# Redesigning a minibinder for an Lcl C-terminal domain-containing protein

The target is an Lcl C-terminal domain-containing protein from Flavobacteriaceae.

Target sequence: MDSELTDLAGIKAVTISTLQVIPSEGAFVDGDKTKLDGIAALISALEAQVTALEAQIPTVAIGDFRVGGVVFWVDPTDNTHGLVCAIEDQSVGIQWYNGSNTTTGATATAIGTGSANTTAIIANQGAVETAYAAGLARAYRGGGYTDWFLPSKDELNEMYQNMATINSTAAANGGSAFSTNYYWSSTEFALNFALLQYFYNGFQNYNNKNVTYYVRAVRAF

Starting minibinder: DEKEEKIEELKEKLAEAFVASYNGEITYEEAQAVQMEPIEYGFSYQEMFDYQKKLLAAYEAANQ

Nothing here comes from the bench: all structures and effects on binding are a model's predictions.

## Q35D and L56F

The first design makes the swaps Q35D and L56F, and computed binding goes down. In the starting binder, Q35 on helix 2 rests against the target's F203 and hydrogen-bonds to its N205, while L56 on helix 3 meets target residues F189 and A190.

The model cannot place the variant reliably, so there are no new contacts to compare. A short, charged aspartate might miss N205, or phenylalanine might crowd the loop at F189. The start remains the parent sequence, the one the next swaps are made on.

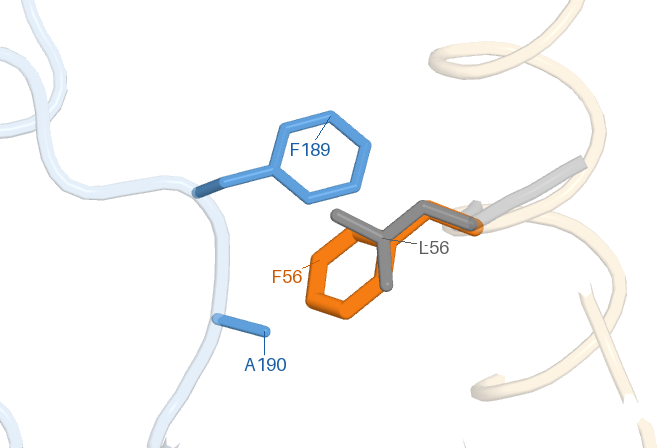
L56F, laid onto the earlier design's pose, with the old side chain in gray, the new one in orange and target residues F189 and A190 in blue. Here and below, any dashes link polar atoms that lie close in one sampled model; the text goes by what most predictions agree on, which may be fewer bonds.

## S21Q and Y45K

Together, S21Q and Y45K are predicted to be highly advantageous. On binder helix 1, S21 only grazes the target's F193 and Y206, whereas the longer glutamine lies against Y206 and hydrogen-bonds to it. On helix 3, Y45 covers target residues G202 and F203, and lysine keeps only F203. The binder's Q35 also slips off F203.

Glutamine's extra reach is a plausible source of the gain, though the swaps are not tested separately. Both enter the parent sequence.

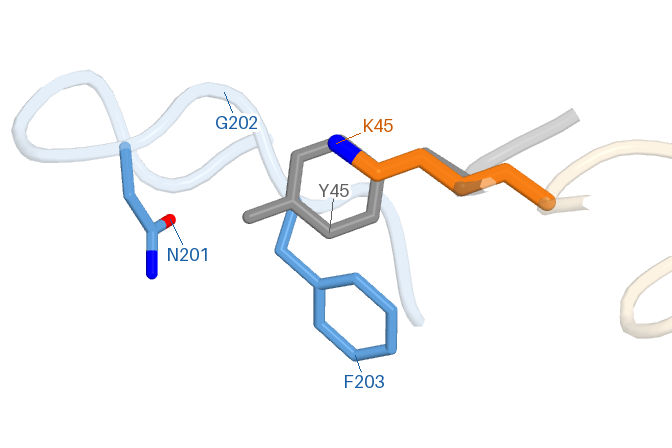
Y45K beside target residues N201, G202 and F203.

## Y28F

Removing a hydroxyl from binder helix 2 with Y28F is predicted to stabilize the complex. The ring still sits against the target's Y182, N205 and N207, but its hydrogen bond to N205 is gone. Meanwhile, the binder's Q32 gains hydrogen bonds to Y182 and N205, and its Q35 returns to the target's F203.

The ring seems to be the useful part, and dropping the hydroxyl may let Q32 take over the polar partners. F28 is carried forward.

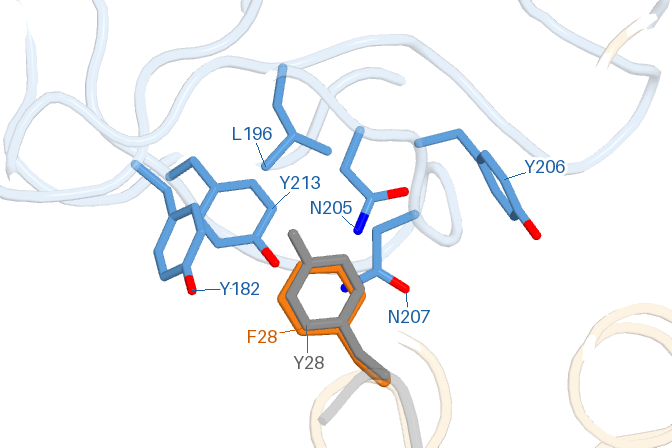
Y28F among target residues Y182, L196, N205, Y206, N207 and Y213.

## K3N and M48L

With K3N and M48L, the design is more likely to bind, by the model. Position 3, on binder helix 1, has no lasting contact with the target either way. Neither does M48 on helix 3, but leucine there settles against the target's F203.

A branched, less flexible hydrophobic side chain may suit that aromatic ring, although an indirect contribution from K3N cannot be excluded. The parent sequence takes both swaps.

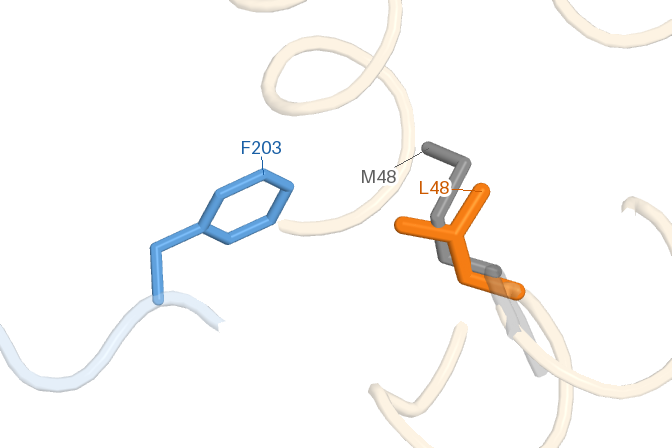
M48L next to the target's F203.

## Q32E and Q52M

Computed binding falls sharply with Q32E and Q52M. At binder position 32, glutamate keeps glutamine's hydrogen bond to the target's Y182 and its contact with F203, but loses the bond to N205. On helix 3, methionine at 52 leans on the target's Y206, as glutamine does.

Glutamine can both donate and accept hydrogen bonds, while charged glutamate only accepts, which may explain the lost bond. Either swap could be behind the drop, and neither is kept.

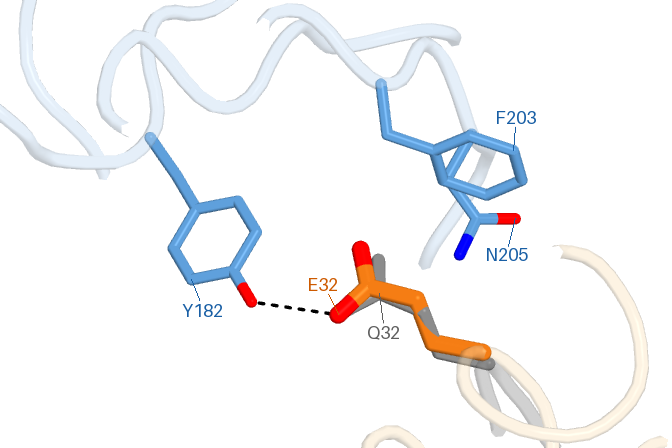
Q32E with target residues Y182, F203 and N205.

## L14Y and Q52M

Pairing L14Y with Q52M is predicted to be very damaging. Position 14 on binder helix 1 makes no persistent target contact before or after, while M52 keeps the target's Y206 and adds F189.

Other binder residues shift too. F18 picks up F189, and Q21 and K45 hydrogen-bond to the target backbone at Y206 and N201, respectively. However, F49 loses F189, and Q32 loses its bond to the target's N205. These losses may outweigh the gains. The parent sequence stands.

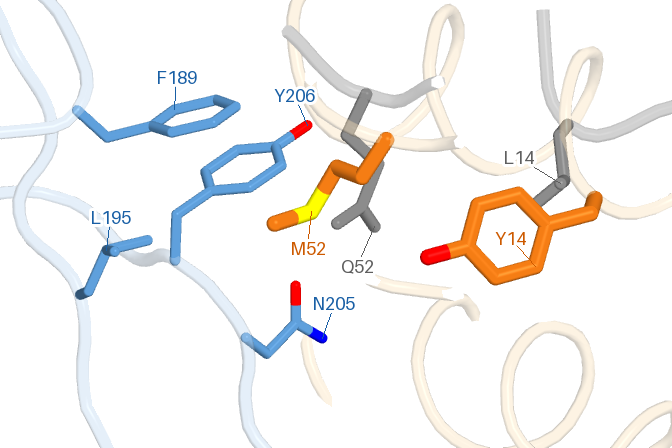
Q52M and L14Y with target residues F189, L195, N205 and Y206.

## L14Y

On its own, L14Y is predicted to be tolerated, with little change either way. Unlike leucine, the tyrosine here reaches the target's Y206 with a hydrogen bond, while the binder's Q35 loses touch with the target's F203.

This points to Q52M, alone or in combination, as the trouble in the previous design. L14Y is not adopted.

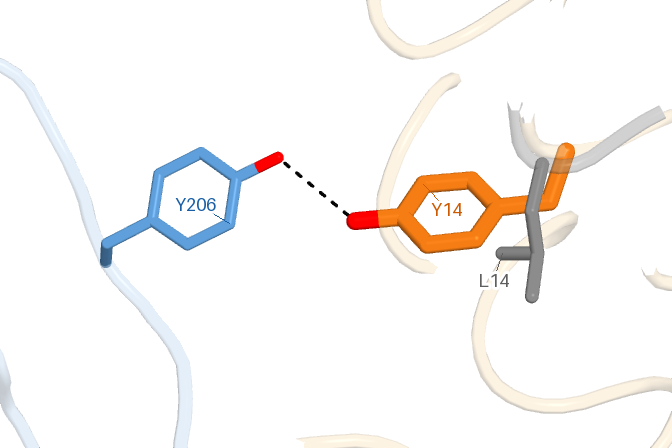
L14Y near the target's Y206.

## Q46E and Q52M

The combination of Q46E and Q52M is predicted to destabilize the complex. Q46, on binder helix 3, only brushes the target's K153, and glutamate makes no regular contact at all. Binder position 52 stays against the target's Y206.

The contacts do little to explain the decline, but Q52M has now fared poorly with three different partners. Both swaps are dropped.

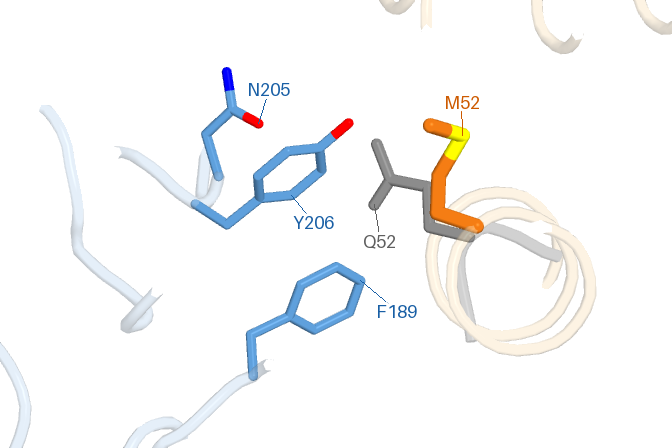
Q52M alongside target residues F189, N205 and Y206.

## F18I and M36I

The model finds a design with F18I and M36I much less likely to bind. On binder helix 1, isoleucine at 18 preserves phenylalanine's contact with the target's Y206. On helix 2, isoleucine at 36 loses methionine's contact with the target's F203. The binder's Q35 also leaves F203, and its Q32 loses the bonds to target residues Y182 and N205.

New contacts, from binder Q21 to target F193 and from binder Q35 and Q52 to Y206, do not compensate. Isoleucine may lack the reach needed at 36, the flat ring at 18, or both. The parent sequence is unchanged.

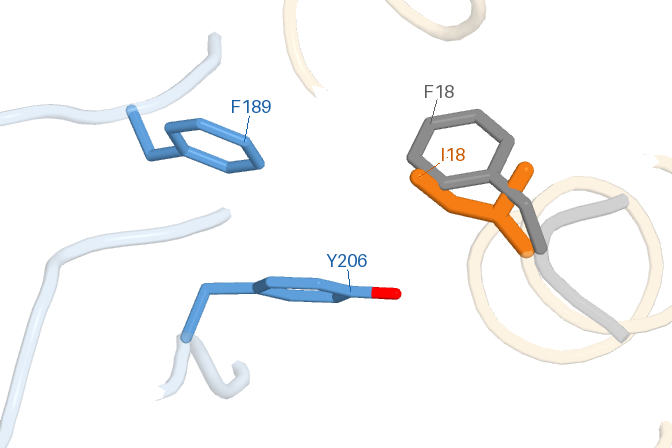
F18I with target residues F189 and Y206.

## F18W and L48K

F18W and L48K send computed binding steeply down. The binder's W18 keeps the target's Y206, adds a hydrogen bond to it and reaches F189. K48 lies on the target's F203, as leucine does, and bonds to the backbone of Q204. Binder residues K45 and Q46 gain hydrogen bonds to the target's G202 backbone and K153, respectively.

These added contacts do not account for the result. Partly burying a lysine or fitting a bulky tryptophan may cost more than the new bonds repay. Neither swap is retained.

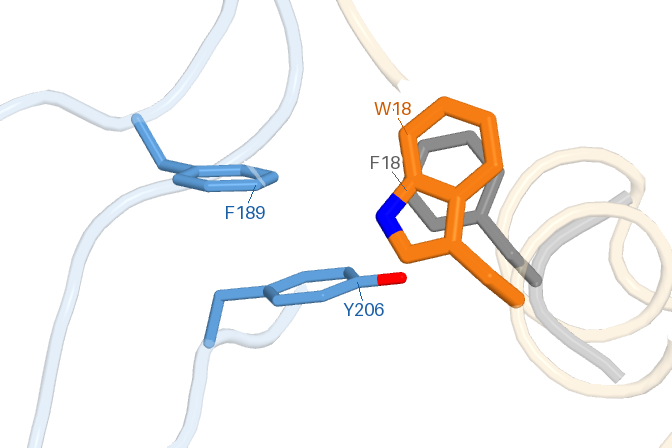
F18W beside target residues F189 and Y206.

## Q46E

Q46E alone leaves computed binding about where it is. Glutamine's faint contact with the target's K153 disappears, and glutamate forms no lasting salt bridge despite the opposite charges.

That makes Q52M the likelier cause of the decline when the two are paired, suggesting that binder position 52 prefers its polar amide to methionine. The parent sequence keeps Q46.

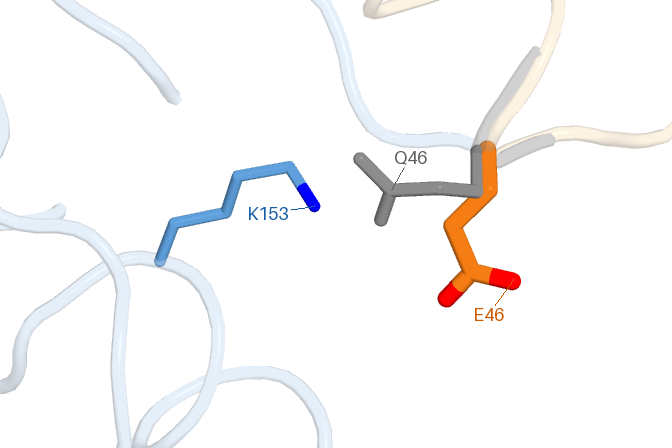
Q46E and the target's K153.

## F49L and K53R

Two swaps on helix 3, F49L and K53R, are predicted to destabilize the complex severely. In the parent sequence, F49 spans target residues T109, K153, F189 and L195, while K53 merely skims F189.

No dependable placement emerges for the variant. Losing so well connected a ring is the more obvious suspect, but arginine's effect is not isolated. Both swaps are discarded.

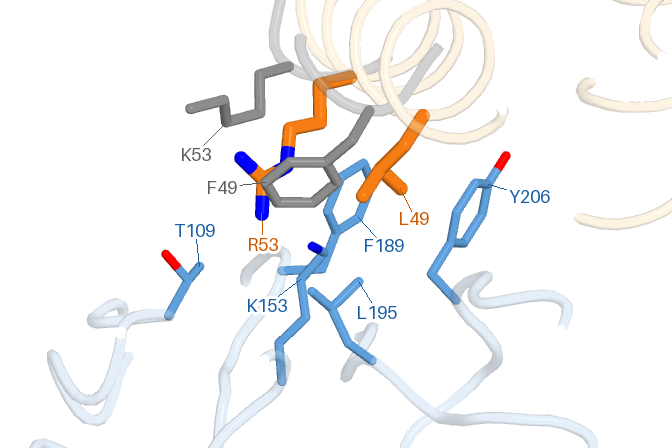
F49L and K53R with target residues T109, K153, F189, L195 and Y206.

## K53N and L56F

With K53N and L56F, binding becomes far less likely, by the model. Both sit on binder helix 3, where K53 is at the edge of the target's F189 and L56 nestles against F189 and A190. The variant's position on the target is again too uncertain to read.

Both designs containing L56F share this problem, hinting that the loop accommodates leucine better than a larger ring. The parent sequence stays as it is.

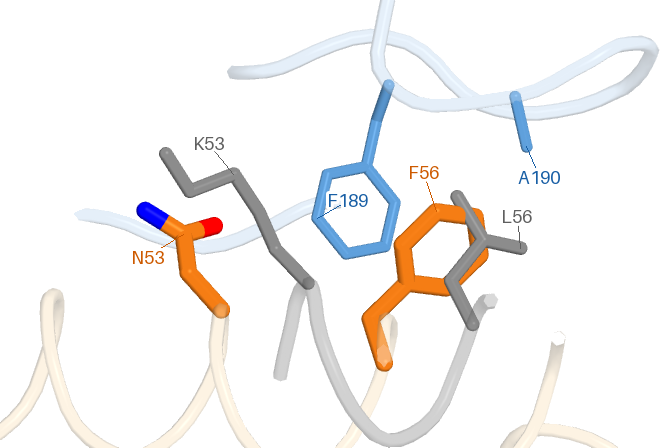
L56F and K53N near target residues F189 and A190.

## Y22F and F28G

Y22F together with F28G is predicted to be strongly damaging. On binder helix 1, F22 retains tyrosine's contacts with the target's N192 and F193 and adds a backbone hydrogen bond with N192. Glycine at 28 removes the ring that covers target residues Y182, N205 and N207, leaving only glancing contact with N207 and N208.

The binder's Q32 also loses its hold on the target, although Q21 gains F193 and a bond to N207. F28 probably both fills space and supports the neighboring hydrogen bonds. Neither swap goes forward.

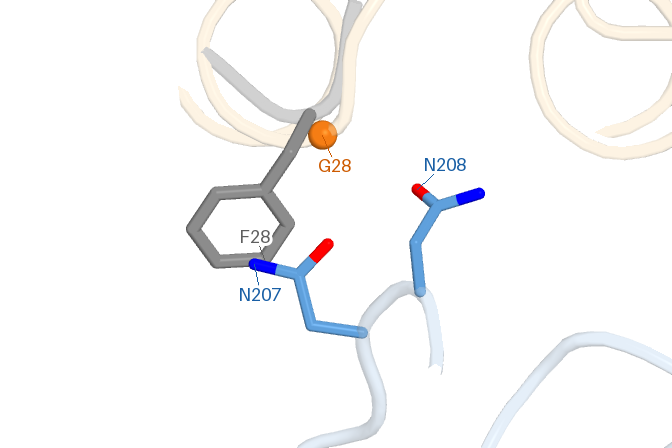
F28G, with the old binder laid onto the new pose, near target residues N207 and N208.

## V34I

The swap V34I is predicted to be essentially neutral. Neither side chain at this position on binder helix 2 makes sustained contact with the target, so the extra carbon presumably has little to act on. Valine stays.

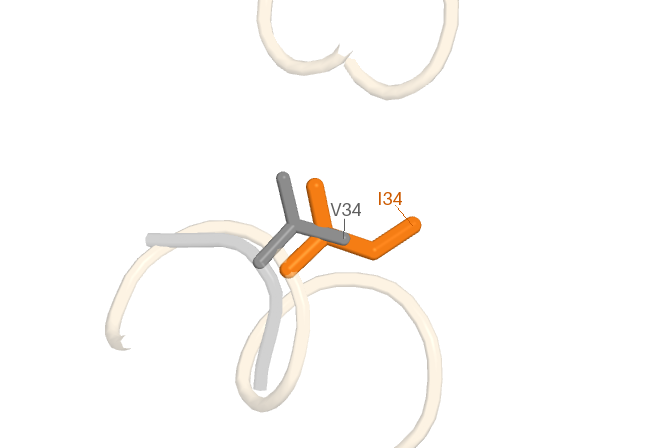
V34I, with no target residue close enough to draw.

## F18L and Q52R

Computed binding drops a long way with F18L and Q52R. The binder's F18 and Q52 both press on the target's Y206. Leucine hardly reaches it, and arginine instead lies against the target's F203, hydrogen-bonding to N205 and the backbone of Q204.

Uncovering Y206 may cost more than those bonds return. The swaps are not kept.

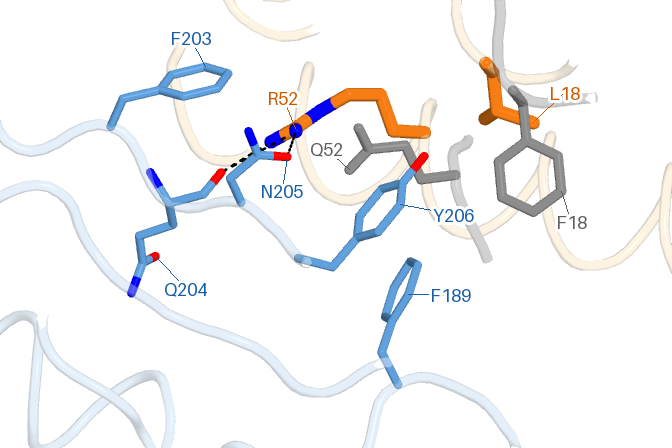
Q52R and F18L with target residues F189, F203, Q204, N205 and Y206.

## What this target wants from a binder

The best design carries K3N, S21Q, Y28F, Y45K and M48L. By the model, it is far more likely to bind than the start, and its interface is predicted with confidence.

Final sequence: DENEEKIEELKEKLAEAFVAQYNGEITFEEAQAVQMEPIEYGFSKQELFDYQKKLLAAYEAANQ

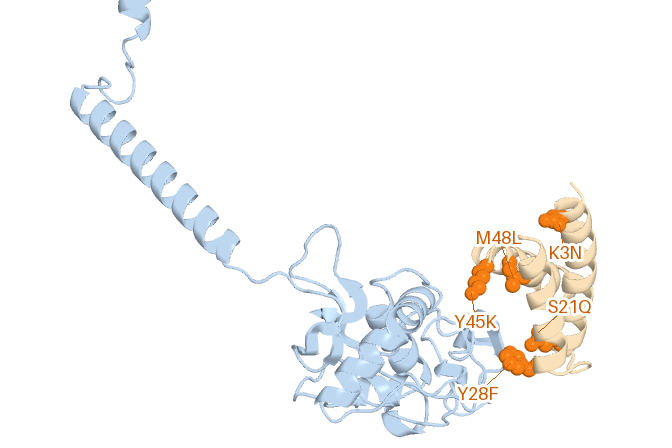
The whole final complex, with the target in pale blue, the binder in pale orange and side chains that differ from the start as orange spheres.

The predictions favor a binder that covers the target's aromatic side chains. The target's Y206 is met by binder residues F18, Q21 and Q52, and its F203 by Q32, Q35, M36 and L48. Rings suit binder position 28, against the target's Y182, and position 49, across its T109, K153, F189 and L195. The binder's Y22 covers the target's N192 and F193, while leucine at 56 fits against F189 and A190.

Glutamines supply the modelled hydrogen bonds: binder Q21 to target Y206, Q32 to Y182 and N205, and Q35 to N205. Beside them, phenylalanine is preferred to tyrosine at 28, the only gain traced to a single swap.

The predictions disfavor methionine at binder position 52 and phenylalanine at 56. With less certainty, since each comes from paired swaps, they also argue against replacing F18, shrinking F28 or F49, putting isoleucine at 36, or introducing glutamate at 32, lysine at 48 or arginine at 52. Positions 14, 34 and 46 tolerate the swaps tried without benefiting. Extra hydrogen bonds alone do not reliably raise computed binding, and the favored designs add contacts while keeping the aromatic packing in place.